Designing a minibinder against the InsH N-terminal domain

A phenylalanine on one of the target's helices lies amid a patch of tyrosines and aliphatic side chains. The target is a transposase InsH N-terminal domain-containing protein from Kuenenia, possibly just one domain of it, and the binder is an 89-residue minibinder. Every structure and outcome here is a model's prediction, untested by experiment.

Target sequence: MFGYIIGNRDQNTLFPPVIQDYVGKEDPVRAYDAFIESLDLQEMGFEINAYKAGAHEYHPRALLKLIVYGYAYGERSSRRLERACYHNLSFMWLVSGIKPDYRTISRFRRENKEAIKSRC

Starting binder: EMLRILARFMNGGSEDENRRRVNSVFDKLARGDYSPLGMFSPEERREVEGILIAFAKMYKYFKSVGASDEEIWEEVRRLFRALVELAED

In silico complex, binder last:
Amino acid sequence: MFGYIIGNRDQNTLFPPVIQDYVGKEDPVRAYDAFIESLDLQEMGFEINAYKAGAHEYHPRALLKLIVYGYAYGERSSRRLERACYHNLSFMWLVSGIKPDYRTISRFRRENKEAIKSRC
Amino acid sequence: EMLRILARFMNGGSEDENRRRVNSVFDKLARGDYSPLGMFSPEERREVEGILIAFAKMYKYFKSVGASDEEIWEEVRRLFRALVELAED
Repeated sequence: MFGYIIGNRDQNTLFPPVIQDYVGKEDPVRAYDAFIESLDLQEMGFEINAYKAGAHEYHPRALLKLIVYGYAYGERSSRRLERACYHNLSFMWLVSGIKPDYRTISRFRRENKEAIKSRC
Repeated sequence: EMLRILARFMNGGSEDENRRRVNSVFDKLARGDYSPLGMFSPEERREVEGILIAFAKMYKYFKSVGASDEEIWEEVRRLFRALVELAED
């Protein structure tokens, strides 16, 4: 007779779990992270400085990760991408827990459309 | 221009031929063997070298966690399609 595993939602741990404990090594999101991290965004024409006045709360690389992974996995609308940052652990891991609202996501796409278009 | 060159690289033959060629190229790039970039003209290489190296990093990660060549190919195509959609948006 095979046993079964019972979870314990009320179990306390010595330390709070970190997001990466929930995202397995085999999760494709980790490969997409590696892809985006290896890109030279400045060379590709993105506005990449230590601080961008219009987006000082969110690094452009994190927003790019969100959009690229979202398109790859079917989350294309800014509202769906926003929700994914709240309830999808892979998205949360990918963007280091930031939660940009849909207007910020749309503005990033609009402001960097020429960089994406010219390189592609 | 970059995506046109990349599309030709990824879609030049049958699916099996493309999968084997592309995975072989990425495997070499991931090991620091850049000789496959010789298939491109100097102008083409400038356009695609960076993104091909980025794909090779993705490939290396998938190999490190035991993904099959077919699984990696599916993800490479998925990412390429996403990039095309972003460029056309």

Mutations are always in the binder, which meets the target mainly through its helices 4 and 5. Each mutant is made from, and compared with, the reference: the best design so far, initially the starting binder.

1. Problem: F62I, L79R and L86F replace side chains that touch target P28 and A31, Y32 and F35, and I67, V68 and Y71, respectively. How does the mutant fare? Solution: It is predicted to bind far worse, and no reliable complex emerges. Placing arginine's charge against aromatic rings is a plausible cause, though any of the three could contribute.

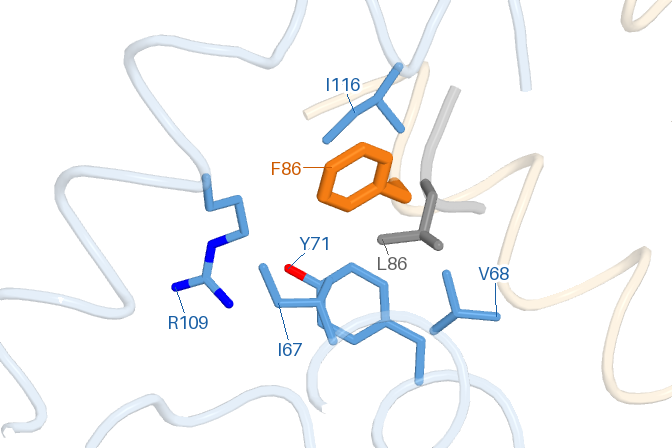
L86F near target I67, V68 and Y71, with the old side chain gray, the new one orange and target residues blue. Each close-up shows one of several predicted models, with close polar atoms joined by dashes; the text goes by what most predictions agree on, which may be fewer bonds.

2. Problem: F55E and L79I alter neighbors of target F35, while F62Q replaces the ring against target P28 and A31. What follows? Solution: The mutant underperforms in silico. Binder E55 still meets F35 and I79 adds target V68, but Q62 loses target P28. Trading two aromatic rings for polar groups probably weakens the hydrophobic packing.

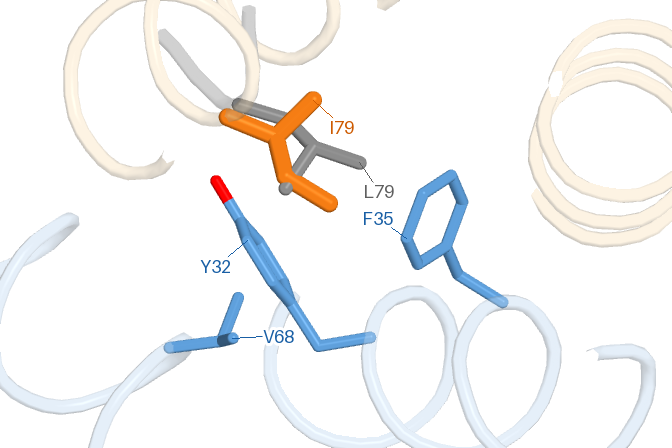
L79I with target Y32, F35 and V68.

3. Problem: Y61M removes a hydrogen bond to the target's K25 backbone, and L79S and L86Y replace leucines on the target's Y32/F35 and I67/V68/Y71 patches. What is the net effect? Solution: Predicted binding is about unchanged. Binder M61 lies on target R30, A31 and A34, and S79 loses target F35. Binder Y86 hydrogen-bonds to the backbone of target R109 and K113, perhaps offsetting the losses.

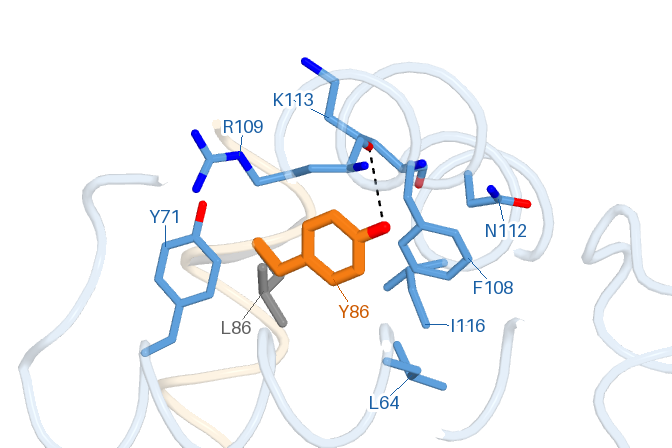
L86Y among target L64, Y71, R109, K113 and I116.

4. Problem: A54P and F55W change residues resting on target F35, with the alanine also touching target L39. How does this compare? Solution: The mutant ties with the reference in silico. Both new residues meet F35 and the proline adds target S38, while binder I51 and K57 lose their contacts. Tryptophan likely preserves the aromatic packing; proline, usually disruptive in a helix, is surprisingly tolerated.

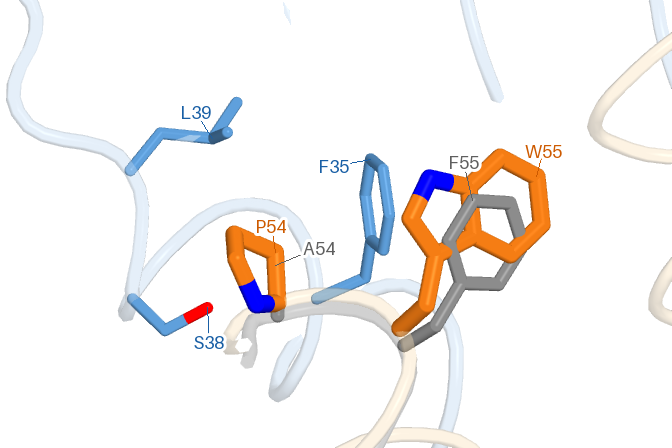
A54P and F55W beside target F35, S38 and L39.

5. Problem: L79V shortens a side chain on target Y32 and F35, and A82L enlarges one on target Y71 and A72. What happens? Solution: Predicted binding is much worse. Binder V79 keeps its partners, whereas L82 exchanges target A72 for V68. Since position 79 accepted the smaller serine in mutant 3, crowding at 82 is the likelier explanation.

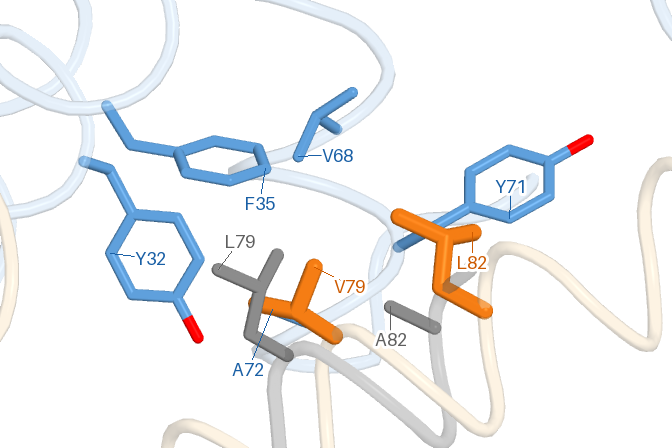
A82L and L79V facing target Y32, F35, V68, Y71 and A72.

6. Problem: I51Y and F55N change residues touching target F35, and L86R changes one touching target I67, V68 and Y71. Where does this mutant land? Solution: It is predicted to bind worse. Both F35 contacts persist, but binder R86 leaves target I67 and V68, touching Y71 and I116. A positive charge probably suits this greasy patch poorly, and asparagine offers F35 little nonpolar surface.

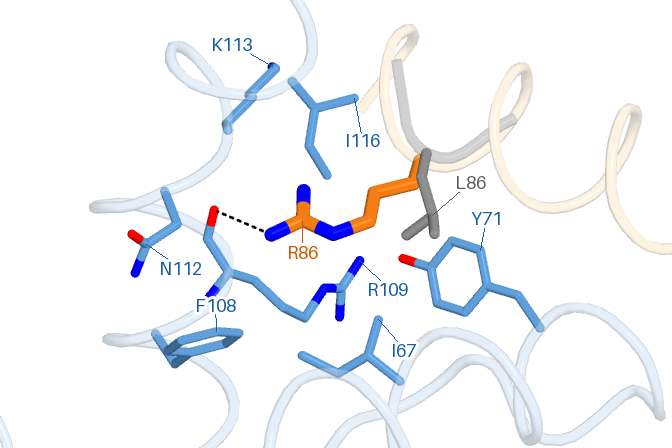
L86R near target I67, Y71, R109, K113 and I116.

7. Problem: I51N alters a contact with target F35, R78E one with target A72 and Y73, and E85D the salt bridge to target R76. What results? Solution: The mutant underperforms severely in silico, with no trustworthy binding mode. Added polarity, charge reversal and a shorter acid could each be responsible.

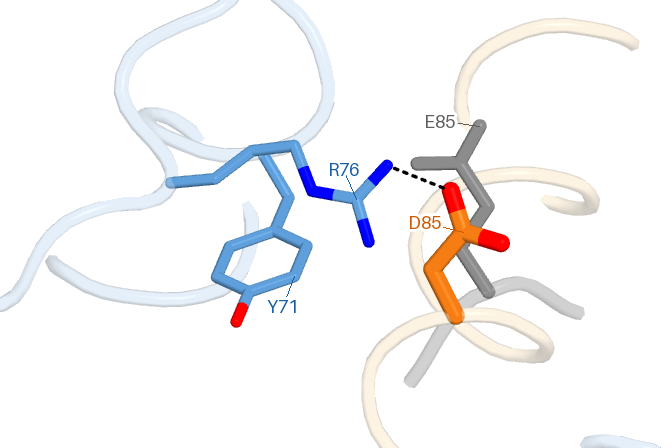
E85D beside target Y71 and R76.

8. Problem: E1L changes a residue whose backbone bonds to target C120, M58A trims one on target A31 and Y32, and E75P replaces a hydrogen-bond partner of target Y32 and Y73. What is the effect? Solution: The mutant is predicted to bind far worse. Binder L1 has no stable contact, A58 touches only target A31, and P75 retains just a backbone bond to Y32. Lost packing at 58 and proline strain in helix 5 are both plausible causes.

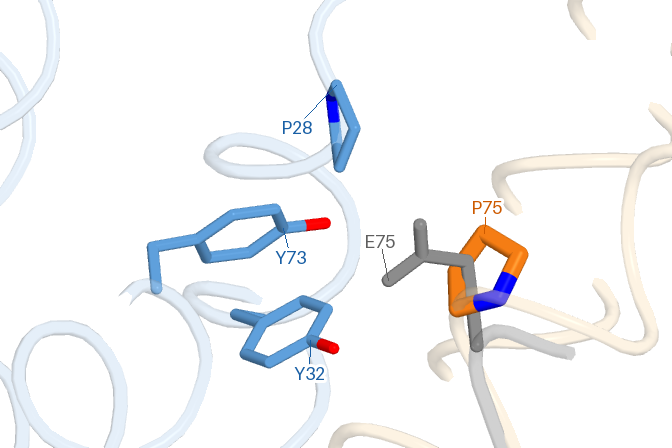
E75P with target P28, Y32 and Y73.

9. Problem: R78V replaces the arginine along target A72 and Y73, and E85Y the glutamate that touches target Y71 and pairs with R76. How do they fare? Solution: Together they underperform in silico. Binder V78 misses Y73, and Y85 rests on Y71 and R76 without a salt bridge. Valine's short reach and low helix propensity may matter, as may the lost charge pair.

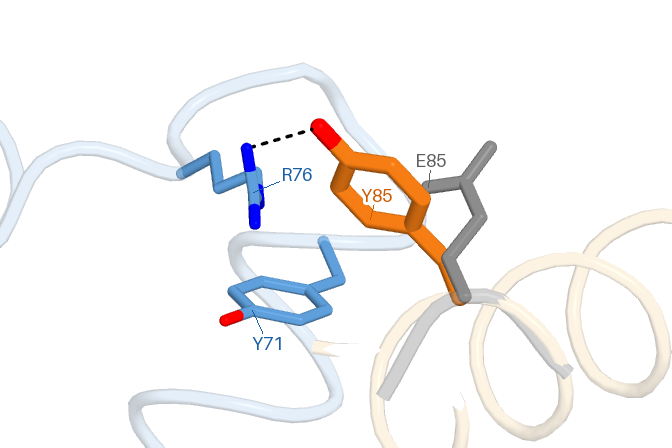
E85Y beside target Y71 and R76.

10. Problem: I51W, Y61W and A82Y put larger rings at positions facing target F35, the K25/R30/A31 edge and Y71/A72, respectively. What does the added bulk do? Solution: Predicted binding is drastically worse, and the binder finds no dependable placement. Crowding is a reasonable guess, particularly at 82, given mutant 5.

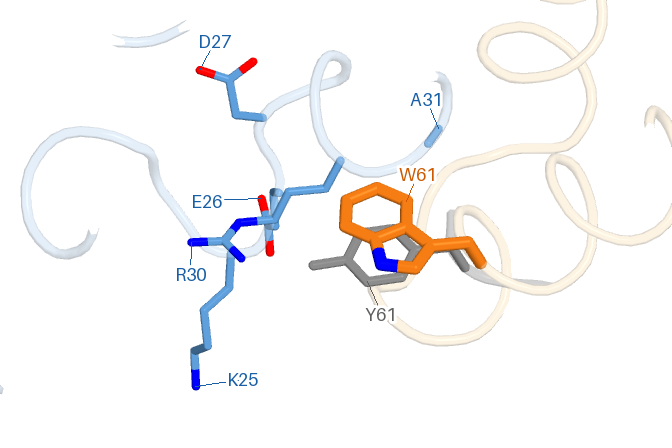
Y61W near target K25, R30 and A31.

11. Problem: F55M, F62I and A82I place aliphatic side chains at positions touching target F35, P28/A31 and Y71/A72, respectively. What changes? Solution: This mutant is predicted to bind worse. Binder M55 stays on F35, but I62 loses P28. Binder I82 adds target Y32, while binder E75 loses its hydrogen bonds and R78 leaves target Y73, suggesting that bulk at 82 displaces helix 5.

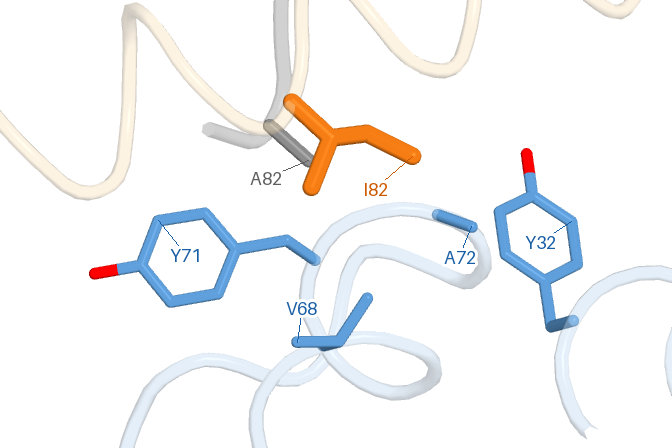
A82I among target Y32, V68, Y71 and A72.

12. Problem: A54L enlarges a residue on target F35 and L39, and F62R puts a charge where the ring meets target P28 and A31. What is the outcome? Solution: The mutant heavily underperforms in silico. Binder L54 adds target S38 and R62 bonds to the target's E26 backbone, yet binder E75 loses its side-chain hydrogen bonds. Leucine may be too big, or arginine a poor substitute for a nonpolar ring; extra contacts alone guarantee nothing.

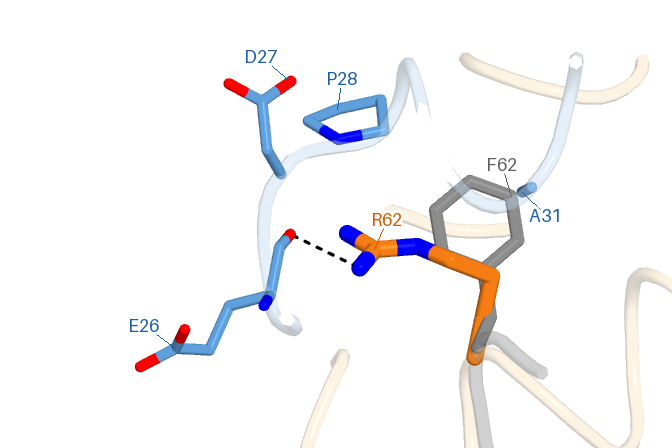
F62R near target E26, P28 and A31.

13. Problem: K57S shortens a residue touching target S38, E71A changes one with no lasting target contact, and L86I reshapes one on target I67, V68 and Y71. How does the trio do? Solution: It is predicted to bind better and becomes the reference, carrying all three mutations forward. Binder S57 hydrogen-bonds to S38, I86 adds target I116, and A71 remains off the interface. The new bond, closer packing or alanine's helix preference could each help.

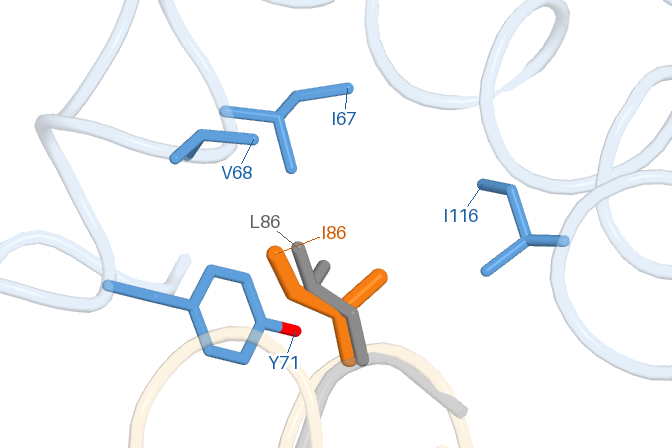
L86I against target I67, V68, Y71 and I116.

14. Problem: I51V trims a contact with target F35, and I86L restores leucine where isoleucine touches target I67, V68, Y71 and I116. What follows? Solution: Predicted binding holds level, so the reference stays. Binder V51 keeps F35, while L86 loses I116. This suggests that isoleucine alone does not explain the previous gain.

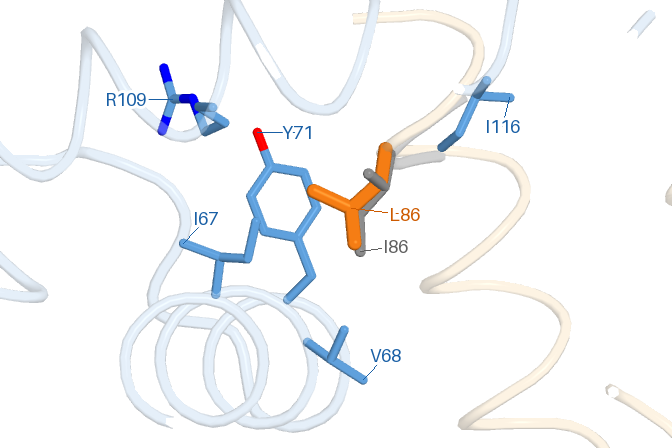
I86L with target I67, V68, Y71 and I116.

15. Problem: V25F alters a helix 2 residue with no steady target contact, and I51V again shortens a neighbor of target F35. What happens? Solution: The mutant matches the reference in silico. Binder F25 stays clear of the target and V51 still touches F35, so a modest branched side chain seems sufficient at 51.

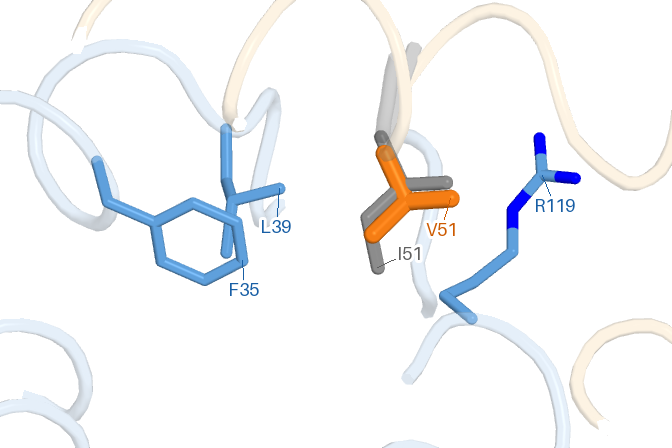
I51V near target F35, L39 and R119.

16. Problem: L3R changes a contact with target C120, R46E reverses a charge grazing target R119, and E75M replaces the hydrogen-bond partner of target Y32 and Y73. What is the result? Solution: Little changes in predicted binding. Binder R3 only brushes C120, E46 has no stable contact, and M75 settles on target P28. The glutamate's hydrogen bonds appear replaceable, perhaps by this packing.

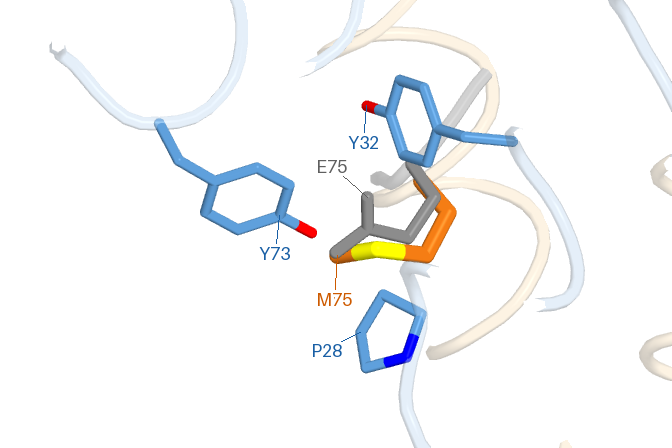
E75M with target P28, Y32 and Y73.

17. Problem: E1N changes the residue backbone-bonded to target C120, and Y61Q replaces a ring that touches target K25, R30 and A31 and bonds to the K25 backbone. How does the pair compare? Solution: It outperforms the reference in silico, and both mutations are kept. Binder N1 makes no steady contact, and Q61 retains only R30 and A31. The contacts do not explain the improvement.

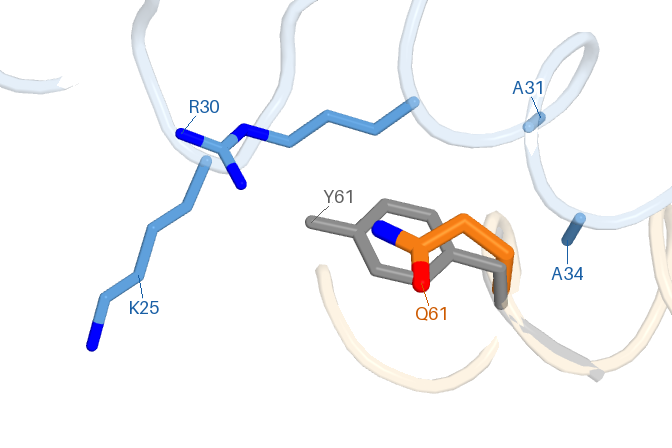
Y61Q near target K25, R30, A31 and A34.

18. Problem: M58F puts a ring against target A31 and Y32, and E85L removes the charge paired with target R76. What is the balance? Solution: The mutant is predicted to bind about as well, and is not adopted. Binder F58 adds target F35 and L85 rests on target Y71 and R76, while the binder's S57 and E75 lose hydrogen bonds to target S38 and Y32. Added packing may offset the polar losses.

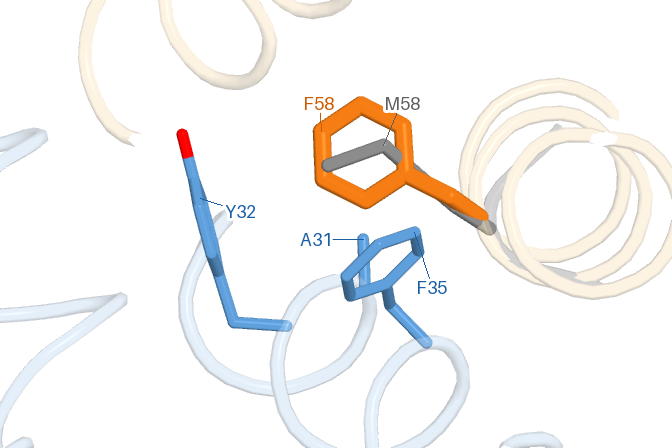
M58F against target A31, Y32 and F35.

19. Problem: L79M changes the residue on target Y32 and F35, and I86V shrinks the one on target I67, V68 and Y71. Where does this leave the design? Solution: It draws level in silico, leaving the reference in place. Binder M79 adds target V68, while V86 loses I67 but touches target I116. Both swaps probably preserve enough hydrophobic surface.

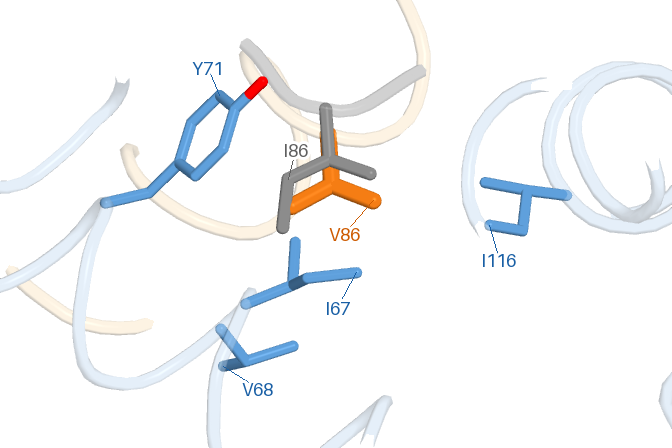
I86V with target I67, V68, Y71 and I116.

The best design overall is mutant 17, which carries E1N, K57S, Y61Q, E71A and L86I. It is predicted to bind better than the start, with a confidently modelled interface in which binder D89 also hydrogen-bonds to target Y71 and forms a salt bridge with target R109.

Final binder: NMLRILARFMNGGSEDENRRRVNSVFDKLARGDYSPLGMFSPEERREVEGILIAFASMYKQFKSVGASDEAIWEEVRRLFRALVEIAED

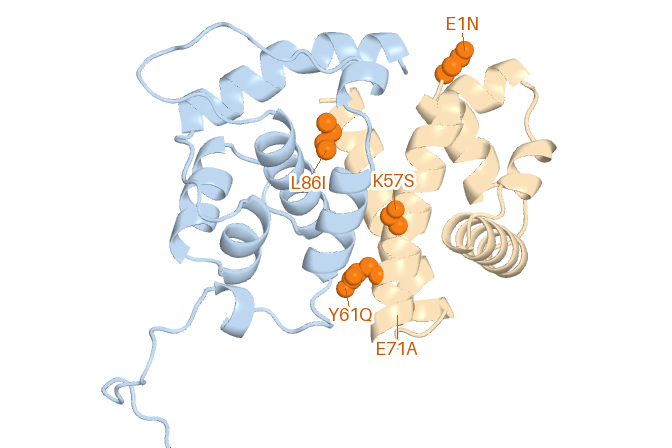
The final complex, with the target pale blue, the binder pale orange and side chains that differ from the start as orange spheres.

What does this target want? Because mutations always came in groups, individual preferences remain inferences. The predictions favor a hydrophobic face across helices 4 and 5. Around target F35 and Y32, that means isoleucine or valine at binder position 51, a compact residue at 54, an aromatic at 55, methionine or phenylalanine at 58, and leucine or methionine at 79. They favor phenylalanine at 62 against target P28 and A31, and alanine at 82 against target Y71 and A72; every mutant replacing either underperforms in silico. Position 86 suits leucine, isoleucine or valine, and can accept tyrosine.

At the rim, the predictions favor serine at 57 beside target S38, glutamine at 61 and arginine at 78 along target A72 and Y73. The binder's glutamates at 75 and 85 make polar contacts but can give way to methionine and leucine, respectively. The changes to avoid, by these predictions, are bulk at 82, loss of the ring at 55 or 62, large rings at 51, and charges on the hydrophobic patches.